Biochemist: Which surface of the target does the binder cover?

Structural biologist: Mostly a stretch of β-strands and adjoining loops on a single-stranded DNA-binding protein from Micrococcales, with exposed hydrophobic side chains among polar and charged ones. Every structure and outcome here is a computed prediction, with no assay behind it.

Biochemist: The target sequence is: MTDTITLTGLVATEPRHLTTSEGLPIASFRLASTQRRYDRAKQTWLDGETNWYTITAFRQLASNATLSIKKGERVIVTGRLRIKEWTNGERTGTTVDIEAEAIGHDLTWGTAAYVRSVSMATVTSAHQASEPPASDEFPVGAAEDDAPAAADAPAAEPVGAVPF

The starting binder is: MDFEELKKVLESGDDYEYSIDNEENNKEYFFWFWKDDGKYYLDLFSFNKKKIEINDIEFFVFVETFEELEEVAEEYLKILEEKFNQ

Predicted starting complex, target first:
Amino acid sequence: MTDTITLTGLVATEPRHLTTSEGLPIASFRLASTQRRYDRAKQTWLDGETNWYTITAFRQLASNATLSIKKGERVIVTGRLRIKEWTNGERTGTTVDIEAEAIGHDLTWGTAAYVRSVSMATVTSAHQASEPPASDEFPVGAAEDDAPAAADAPAAEPVGAVPF
Amino acid sequence: MDFEELKKVLESGDDYEYSIDNEENNKEYFFWFWKDDGKYYLDLFSFNKKKIEINDIEFFVFVETFEELEEVAEEYLKILEEKFNQ
């Protein structure tokens, strides 16, 4: 049984990445999620408390996050919440950690360029060496052309995704 | 763990990795240390040595001084050593 949470916030430390001796990529960074509240009297948004989380990612997500996310950027994270108490002698503490299942840039604050990281070439490099993926044919960044303006479509269903 | 080496590595700006095995539960305990923006960090995991997908985040802490980091690390190492003996 797991608690799943979705958070947005600021990447407060540079993502760290390592690979264990067994070959497992791991990445970790701190996320600062500041709670904004609408002040009805002032009719403005105010910053409230900041909640701090440690975001940990494994495997492909760790590698992709390390290549994509930098300190100072804003992200959305969904994953499993883990709250653990620890003690070692007289000291005690509580950790609030998220084992991430997905991480993305929070596009409220900026734009991002997407490059698909599927390792088809890696999986098949042994017997399909004949073609790098059509080389330059990326639909570079234009993966989303302009999204949006198409606009009313945000409510449309993408394949397999929740409504926008 | 060699805390003099740990301090030297962290002050140089590098990460420090340390792991130990627990034969009783077939787990590896993985310590990950670093220094960033004047603070010292420890991230500790455990995972099954053959099934990396089965993992647990043991705890994460950060402290203001190396001496505090050393204290936390020493206490947890003692706890693990006691478990390893029985």

Each variant is compared with the incumbent, the best design so far. What happens when binder Phe45, in the third strand, goes to His?

Structural biologist: The predicted stability of the complex is about the same. Neither the starting binder nor this variant finds a reliable position on the target, so there are no contacts to interpret. The start remains the incumbent.

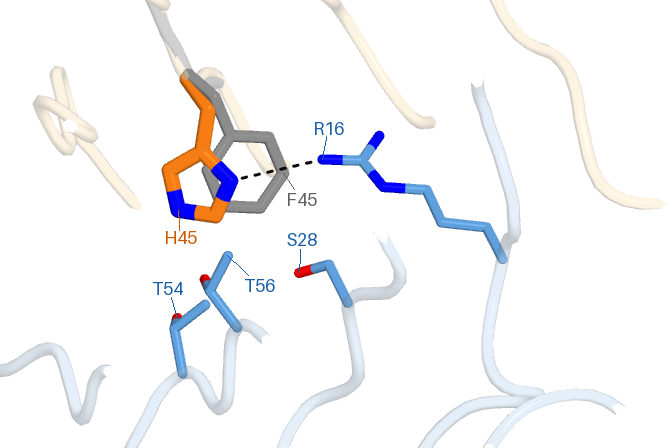
Phe45 to His near target Arg16, Ser28, Thr54 and Thr56, with the old binder overlaid on the new pose, the old side chain gray, the new one orange and target residues blue. Only one of the repeated predictions is pictured each time, with dashes for its possible hydrogen bonds; only those that persist from model to model count as bonds in the text.

Biochemist: What about Glu17 to Asp in the first strand, with Phe59 to Trp in the fourth?

Structural biologist: Again there is little predicted change. Binder Asp17 grazes target Leu18, and the broad indole of Trp59 lies against target Trp86 and Asn88. These contacts bring no clear advantage, and neither mutation is kept.

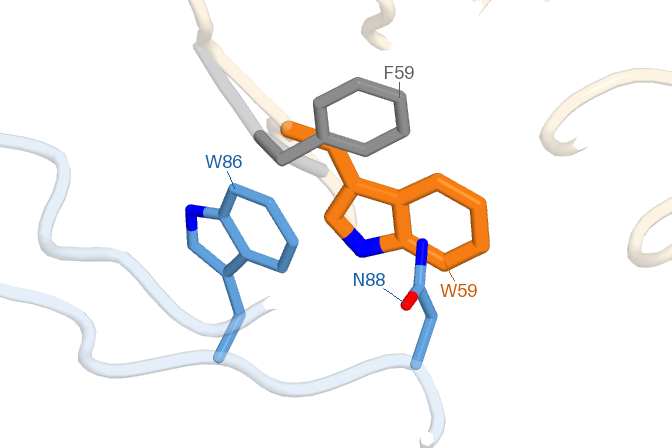
Phe59 to Trp beside target Trp86 and Asn88, with the old binder overlaid on the new pose.

Biochemist: And Tyr76 to Glu, in the second helix?

Structural biologist: That is predicted to stabilize the complex. Where the start had no dependable pose, binder Glu76 now hydrogen-bonds to target Asn88. A carboxylate on a flexible arm is a good acceptor for an asparagine amide, and probably suits this spot better than a bulky ring. This variant becomes the incumbent.

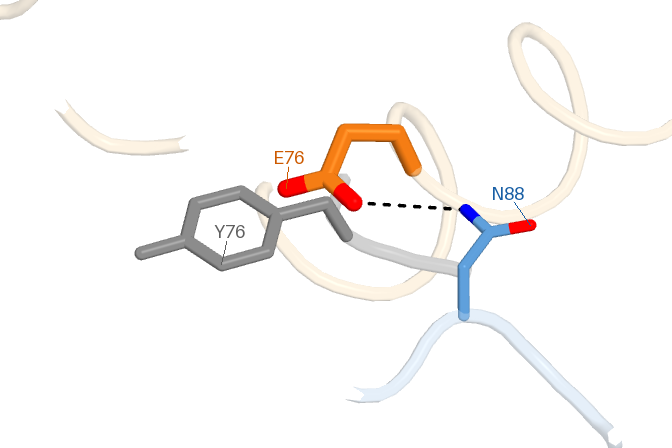
Tyr76 to Glu beside target Asn88.

Biochemist: Suppose Glu28 goes to Met, Asp36 to Glu, Glu53 to Asp and Asp56 to Glu.

Structural biologist: Together they are predicted to destabilize the complex, and the pose becomes uncertain. In the incumbent, binder Glu28 hydrogen-bonds to target Ser21, including its backbone, and Glu53 brushes target Arg59. Binder Asp36 forms a salt bridge with target Lys71, and Asp56 does so with target Arg82 and Lys84. Methionine cannot replace a carboxylate's hydrogen bonds, and changing an acid's length may misplace its charge, but no single mutation can be blamed. All are dropped.

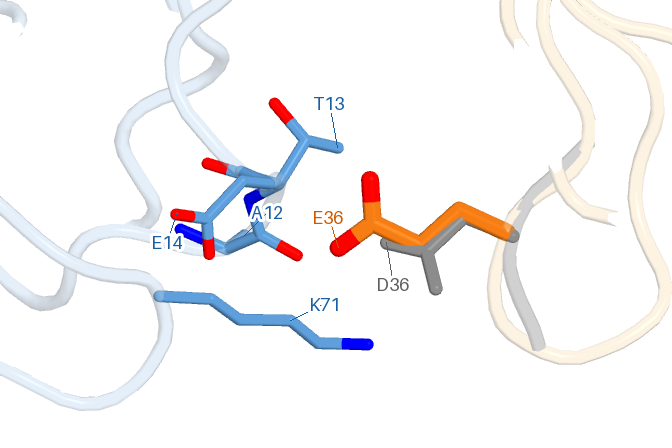
Asp36 to Glu near target Ala12, Thr13, Glu14 and Lys71, with the variant overlaid on the earlier pose.

Biochemist: How does Glu75 to Leu fare, in the second helix?

Structural biologist: It is predicted to leave stability much as it is. Binder Glu75 rests against target Asn88 and Gly89, while leucine touches only Asn88, and binder Phe47 loses target Thr20. The charge at 75 seems dispensable, but a hydrophobic replacement adds nothing, so Glu stays.

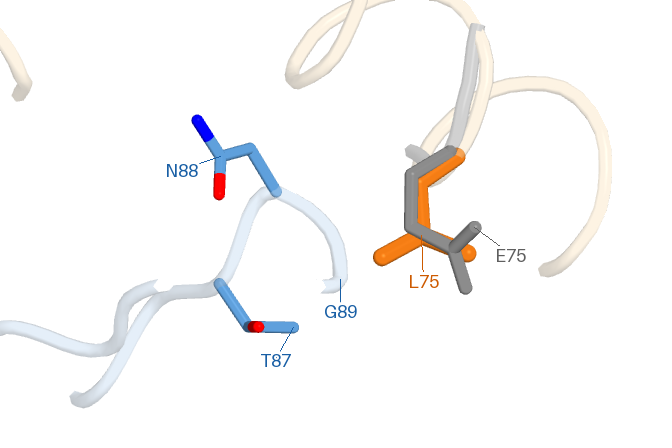
Glu75 to Leu near target Thr87, Asn88 and Gly89, with the old binder overlaid on the new pose.

Biochemist: What about its neighbor, Glu76 to Asp?

Structural biologist: That is predicted to destabilize the complex greatly. The incumbent has the hydrogen bond to target Asn88, whereas the variant cannot be placed reliably at all. Aspartate has the same charge but is one methylene shorter, so I infer that reach matters here. Glu76 is retained.

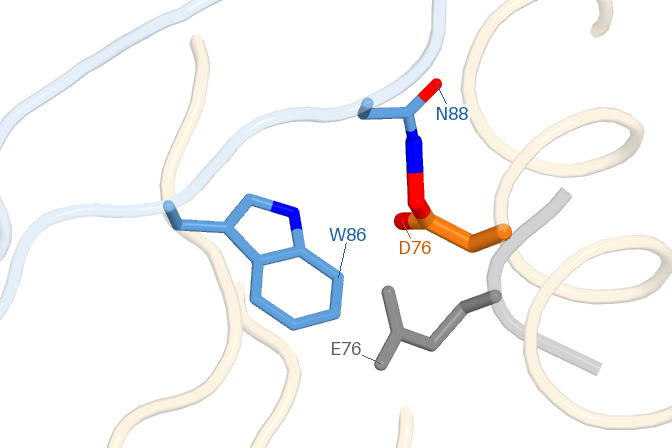
Glu76 to Asp near target Trp86 and Asn88.

Biochemist: Take Asp36 to Glu in the second strand, this time with Ile54 to Leu in a loop.

Structural biologist: The pair is predicted to stabilize the complex, and both carry forward. Binder residue 36 trades its salt bridge with target Lys71 for contact with Thr13 and a hydrogen bond to the Glu14 backbone, plausibly through its longer reach. Binder Ile54 leans on target Phe58, but Leu54 has no lasting partner. Elsewhere, binder Asp15 loses target Arg16, binder Ile52 loses a backbone hydrogen bond to target Arg59, and binder Glu28 nears the like-charged target Glu22. With such mixed changes, neither mutation earns the credit alone.

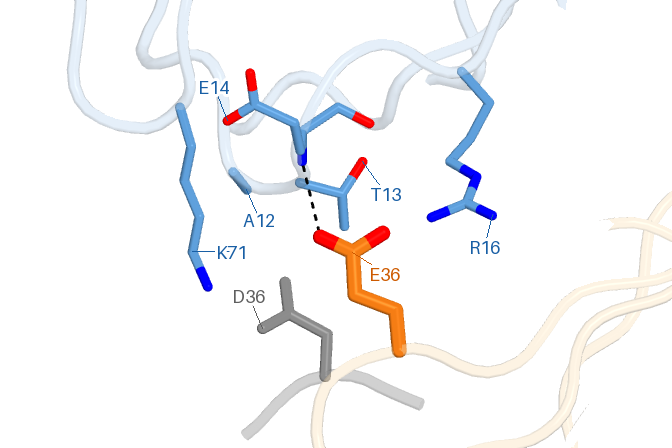
Asp36 to Glu among target Ala12, Thr13, Glu14, Arg16 and Lys71.

Biochemist: What follows from Phe30 to Met in the second strand, with Asn55 to Tyr in a loop?

Structural biologist: No appreciable change in stability is predicted. Binder Asn55 only skims target Arg82, whereas tyrosine lies against target Phe58, Arg82 and Glu99, hydrogen-bonding to Glu99 and, through its backbone, to Arg82. Other polar contacts appear too. However, Met30 keeps target Leu18 while giving up Thr20, and binder Ile57 loses Arg82. Gains and losses may cancel, and the incumbent stands.

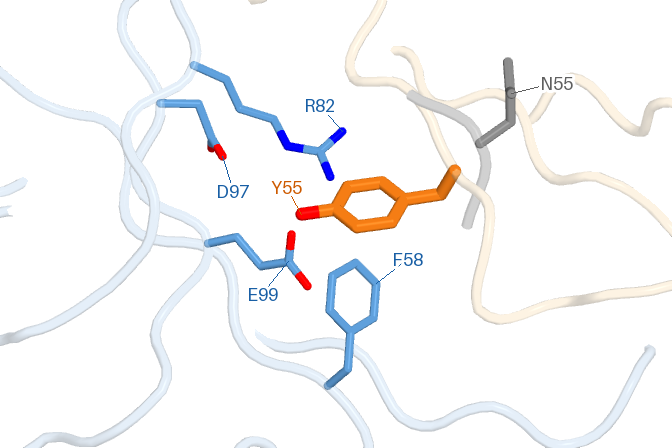
Asn55 to Tyr among target Phe58, Arg82, Asp97 and Glu99.

Biochemist: And Asp43 to Gln, in the third strand?

Structural biologist: This mutation is predicted to stabilize the complex and joins the incumbent. Binder Asp43 hardly reaches target Ser28 and Thr54, while glutamine hydrogen-bonds to Ser28 and Thr56, although binder Ile57 slips off target Arg82. A longer, uncharged side chain probably fits better among these hydroxyls, and it avoids putting negative charge near target Asp97.

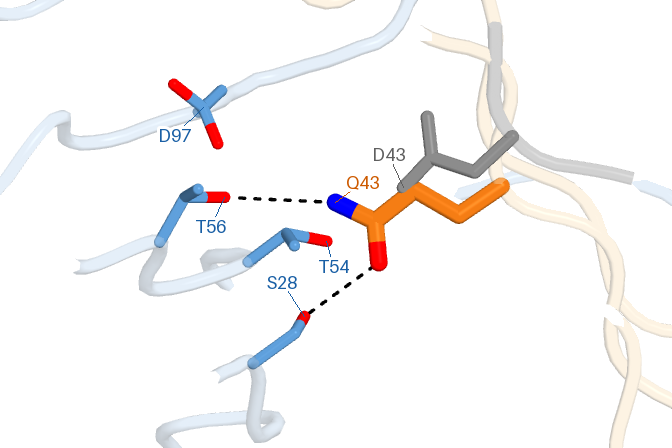
Asp43 to Gln near target Ser28, Thr54, Thr56 and Asp97.

Biochemist: What does Trp34 to Phe do in the second strand?

Structural biologist: The complex is predicted to be about equally stable. Either ring lies against target Arg16, as aromatic faces often do with arginine, so the larger indole appears unnecessary. Binder Glu36 gains a salt bridge to Arg16, while binder Phe45 loses target Ile26. Trp34 stays.

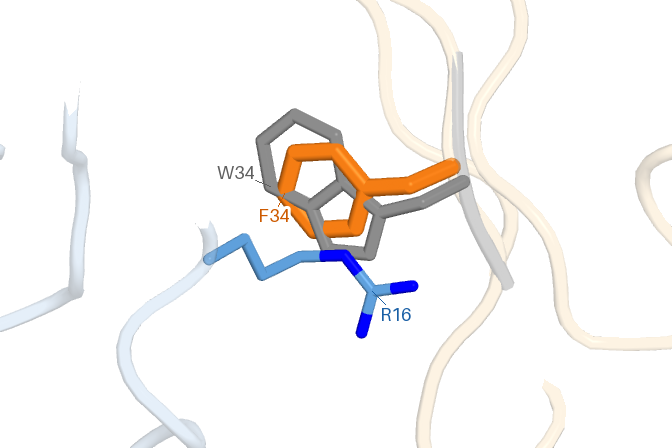
Trp34 to Phe beside target Arg16.

Biochemist: Consider Gln43 to Val, Lys49 to Met, Val61 to Thr and Phe62 to Tyr together.

Structural biologist: They are predicted to destabilize the complex severely, leaving no trustworthy pose, and all are discarded. In the incumbent, binder Gln43 bonds to target Ser28 and Thr56, and loop residue Lys49 grazes target Glu22. In the fourth strand, Val61 touches target Trp86 and Gly160, while Phe62 meets Glu157 and Pro158 in the target's tail and forms a backbone hydrogen bond with Gly160. Valine is short and cannot replace glutamine's side-chain bonds, and the new hydroxyls at 61 and 62 add polarity to packing surfaces. Any of these could contribute.

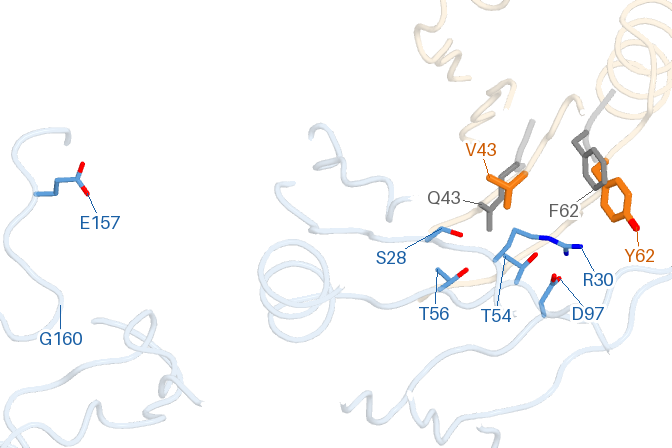
Phe62 to Tyr and Gln43 to Val, with target Ser28, Arg30, Thr54, Thr56, Asp97, Glu157 and Gly160.

Biochemist: How about Phe30 to Ile with Phe59 to Met?

Structural biologist: The prediction is that they stabilize the complex, so both are adopted. Binder residue 30 keeps target Thr20 but loses Leu18, and residue 59 keeps target Trp86 but loses Asn88. Binder Glu36 gains a salt bridge with target Arg16 and binder Phe60 reaches target Thr95, while binder Gln43 loses target Thr56 and binder Phe47 loses target Leu24. Slimmer side chains may let the sheet settle differently, but the contacts do not clearly explain the gain.

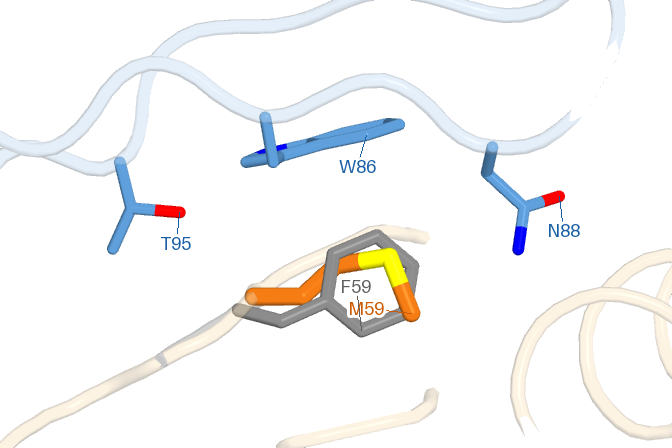
Phe59 to Met near target Trp86, Asn88 and Thr95.

Biochemist: And Val72 to Ile, in the second helix?

Structural biologist: It is predicted neither to stabilize nor to destabilize the complex noticeably. Both residues touch target Arg91 and hydrogen-bond to target Asn88 through their backbone, which an extra methyl group need not disturb. Some packing appears elsewhere without benefit, and Val72 remains.

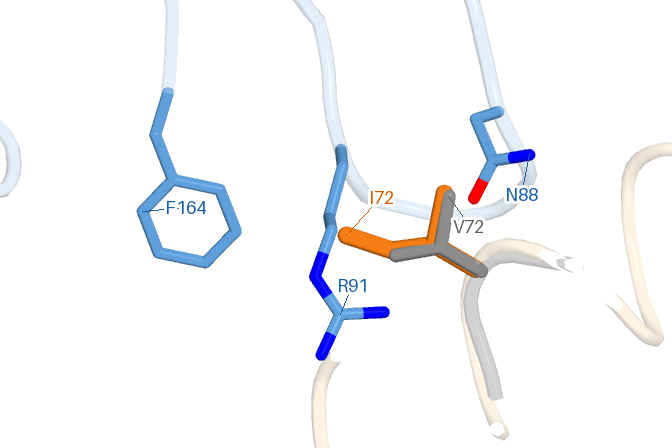
Val72 to Ile near target Asn88, Arg91 and Phe164.

Biochemist: What about Ile57 to Val, in the fourth strand?

Structural biologist: Predicted stability hardly moves. Binder Ile57 sits against target Thr95 and Asp97, and the shorter valine keeps only Asp97. Binder Phe60 also loses Thr95. That packing seems to count for little, and the incumbent is unchanged.

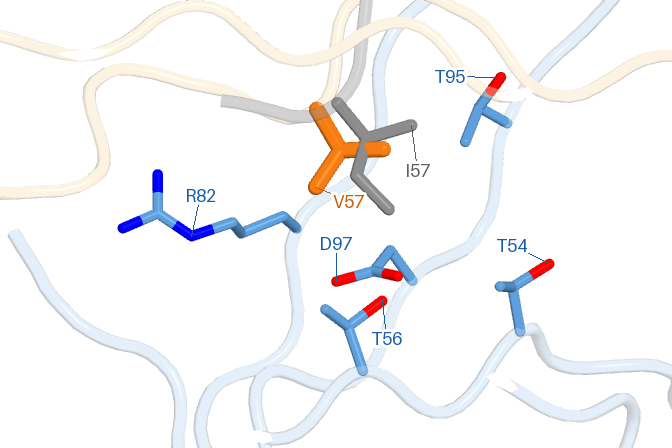
Ile57 to Val near target Thr54, Thr56, Arg82, Thr95 and Asp97.

Biochemist: Suppose Ile57 to Val comes with Phe45 to Met, Phe47 to Ile and Phe62 to Ile.

Structural biologist: That combination is predicted to stabilize the complex and becomes the incumbent. Binder Phe47 has no persistent contact by this stage, but Ile47 nestles against target Thr20 and Ile26. Met45 keeps target Ile26 while releasing Thr56, Val57 touches target Thr95 and Asp97, and residue 62 has no steady partner before or after. Binder Glu28 also bonds to the target Ser21 backbone, and binder Ile52 reaches target Phe58. Aliphatic side chains may fit around Ile26 better than rigid rings, though only Val57 has been tried alone, to no effect.

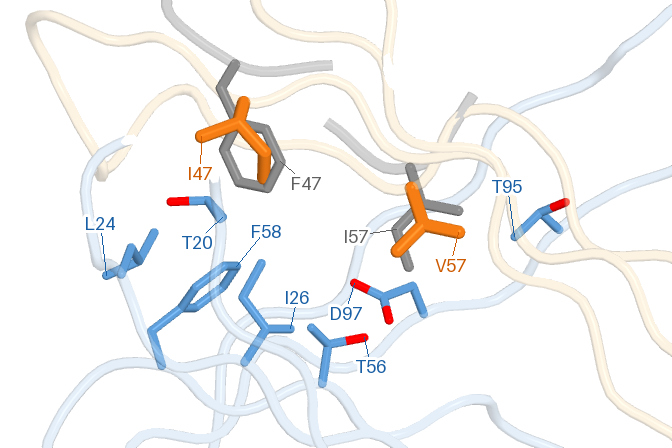
Ile57 to Val and Phe47 to Ile, with target Thr20, Leu24, Ile26, Thr56, Phe58, Thr95 and Asp97.

Biochemist: What happens with Gln43 to Phe and Asn55 to Asp?

Structural biologist: The predicted effect on stability is negligible. Binder residue 43 exchanges its hydrogen bond to target Ser28 for packing against Ser28 and Thr54, suggesting that a large neutral side chain can serve without that bond. Binder residue 55 keeps its backbone hydrogen bond to target Arg82 but loses Phe58. Neither mutation is kept.

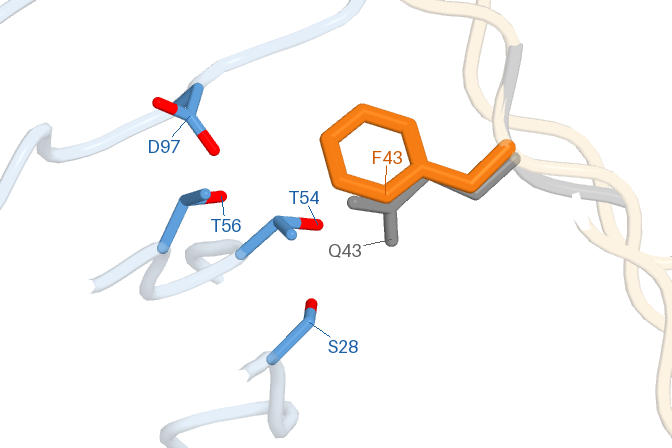
Gln43 to Phe near target Ser28, Thr54, Thr56 and Asp97.

Biochemist: Which design is best overall?

Structural biologist: The one that adds Met45, Ile47, Val57 and Ile62 to the earlier Glu76, Glu36, Leu54, Gln43, Ile30 and Met59. It is predicted to form a far more stable complex than the start, with a confidently modelled interface.

Its sequence is: MDFEELKKVLESGDDYEYSIDNEENNKEYIFWFWKEDGKYYLQLMSINKKKIELNDVEMFVIVETFEELEEVAEEELKILEEKFNQ

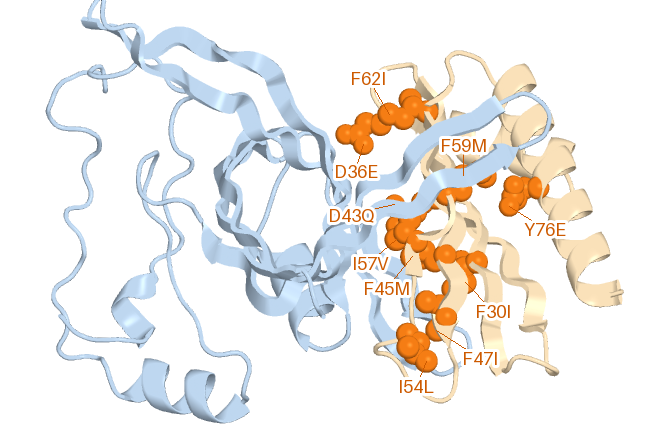
The final complex, with the target pale blue, the binder pale orange and side chains that differ from the start as orange spheres.

Biochemist: So what does this target want from a binder?

Structural biologist: The predictions most clearly favor glutamate at binder 76, reaching target Asn88, and a long neutral side chain at 43, beside target Ser28. They also favor aliphatic residues at binder 30, 45 and 47 over target Leu18, Thr20 and Ile26, and at 59 against target Trp86, though those mutations come in groups. Aromatic rings at binder 32 and 34 cover target Arg16. Binder acids supply the salt bridges: Asp15 and Glu36 to target Arg16, Glu36 and Asp37 to Lys71, Asp56 and Glu58 to Lys84, and Glu71 to Arg91.

The predictions argue against aspartate or tyrosine at binder 76 and aspartate at 43. They also discourage changing the acids at 28, 36, 53 and 56 all at once, or pairing valine at 43 with methionine at 49 and hydroxyls at 61 and 62. On this surface, they appear to favor the right reach and fit over added bulk.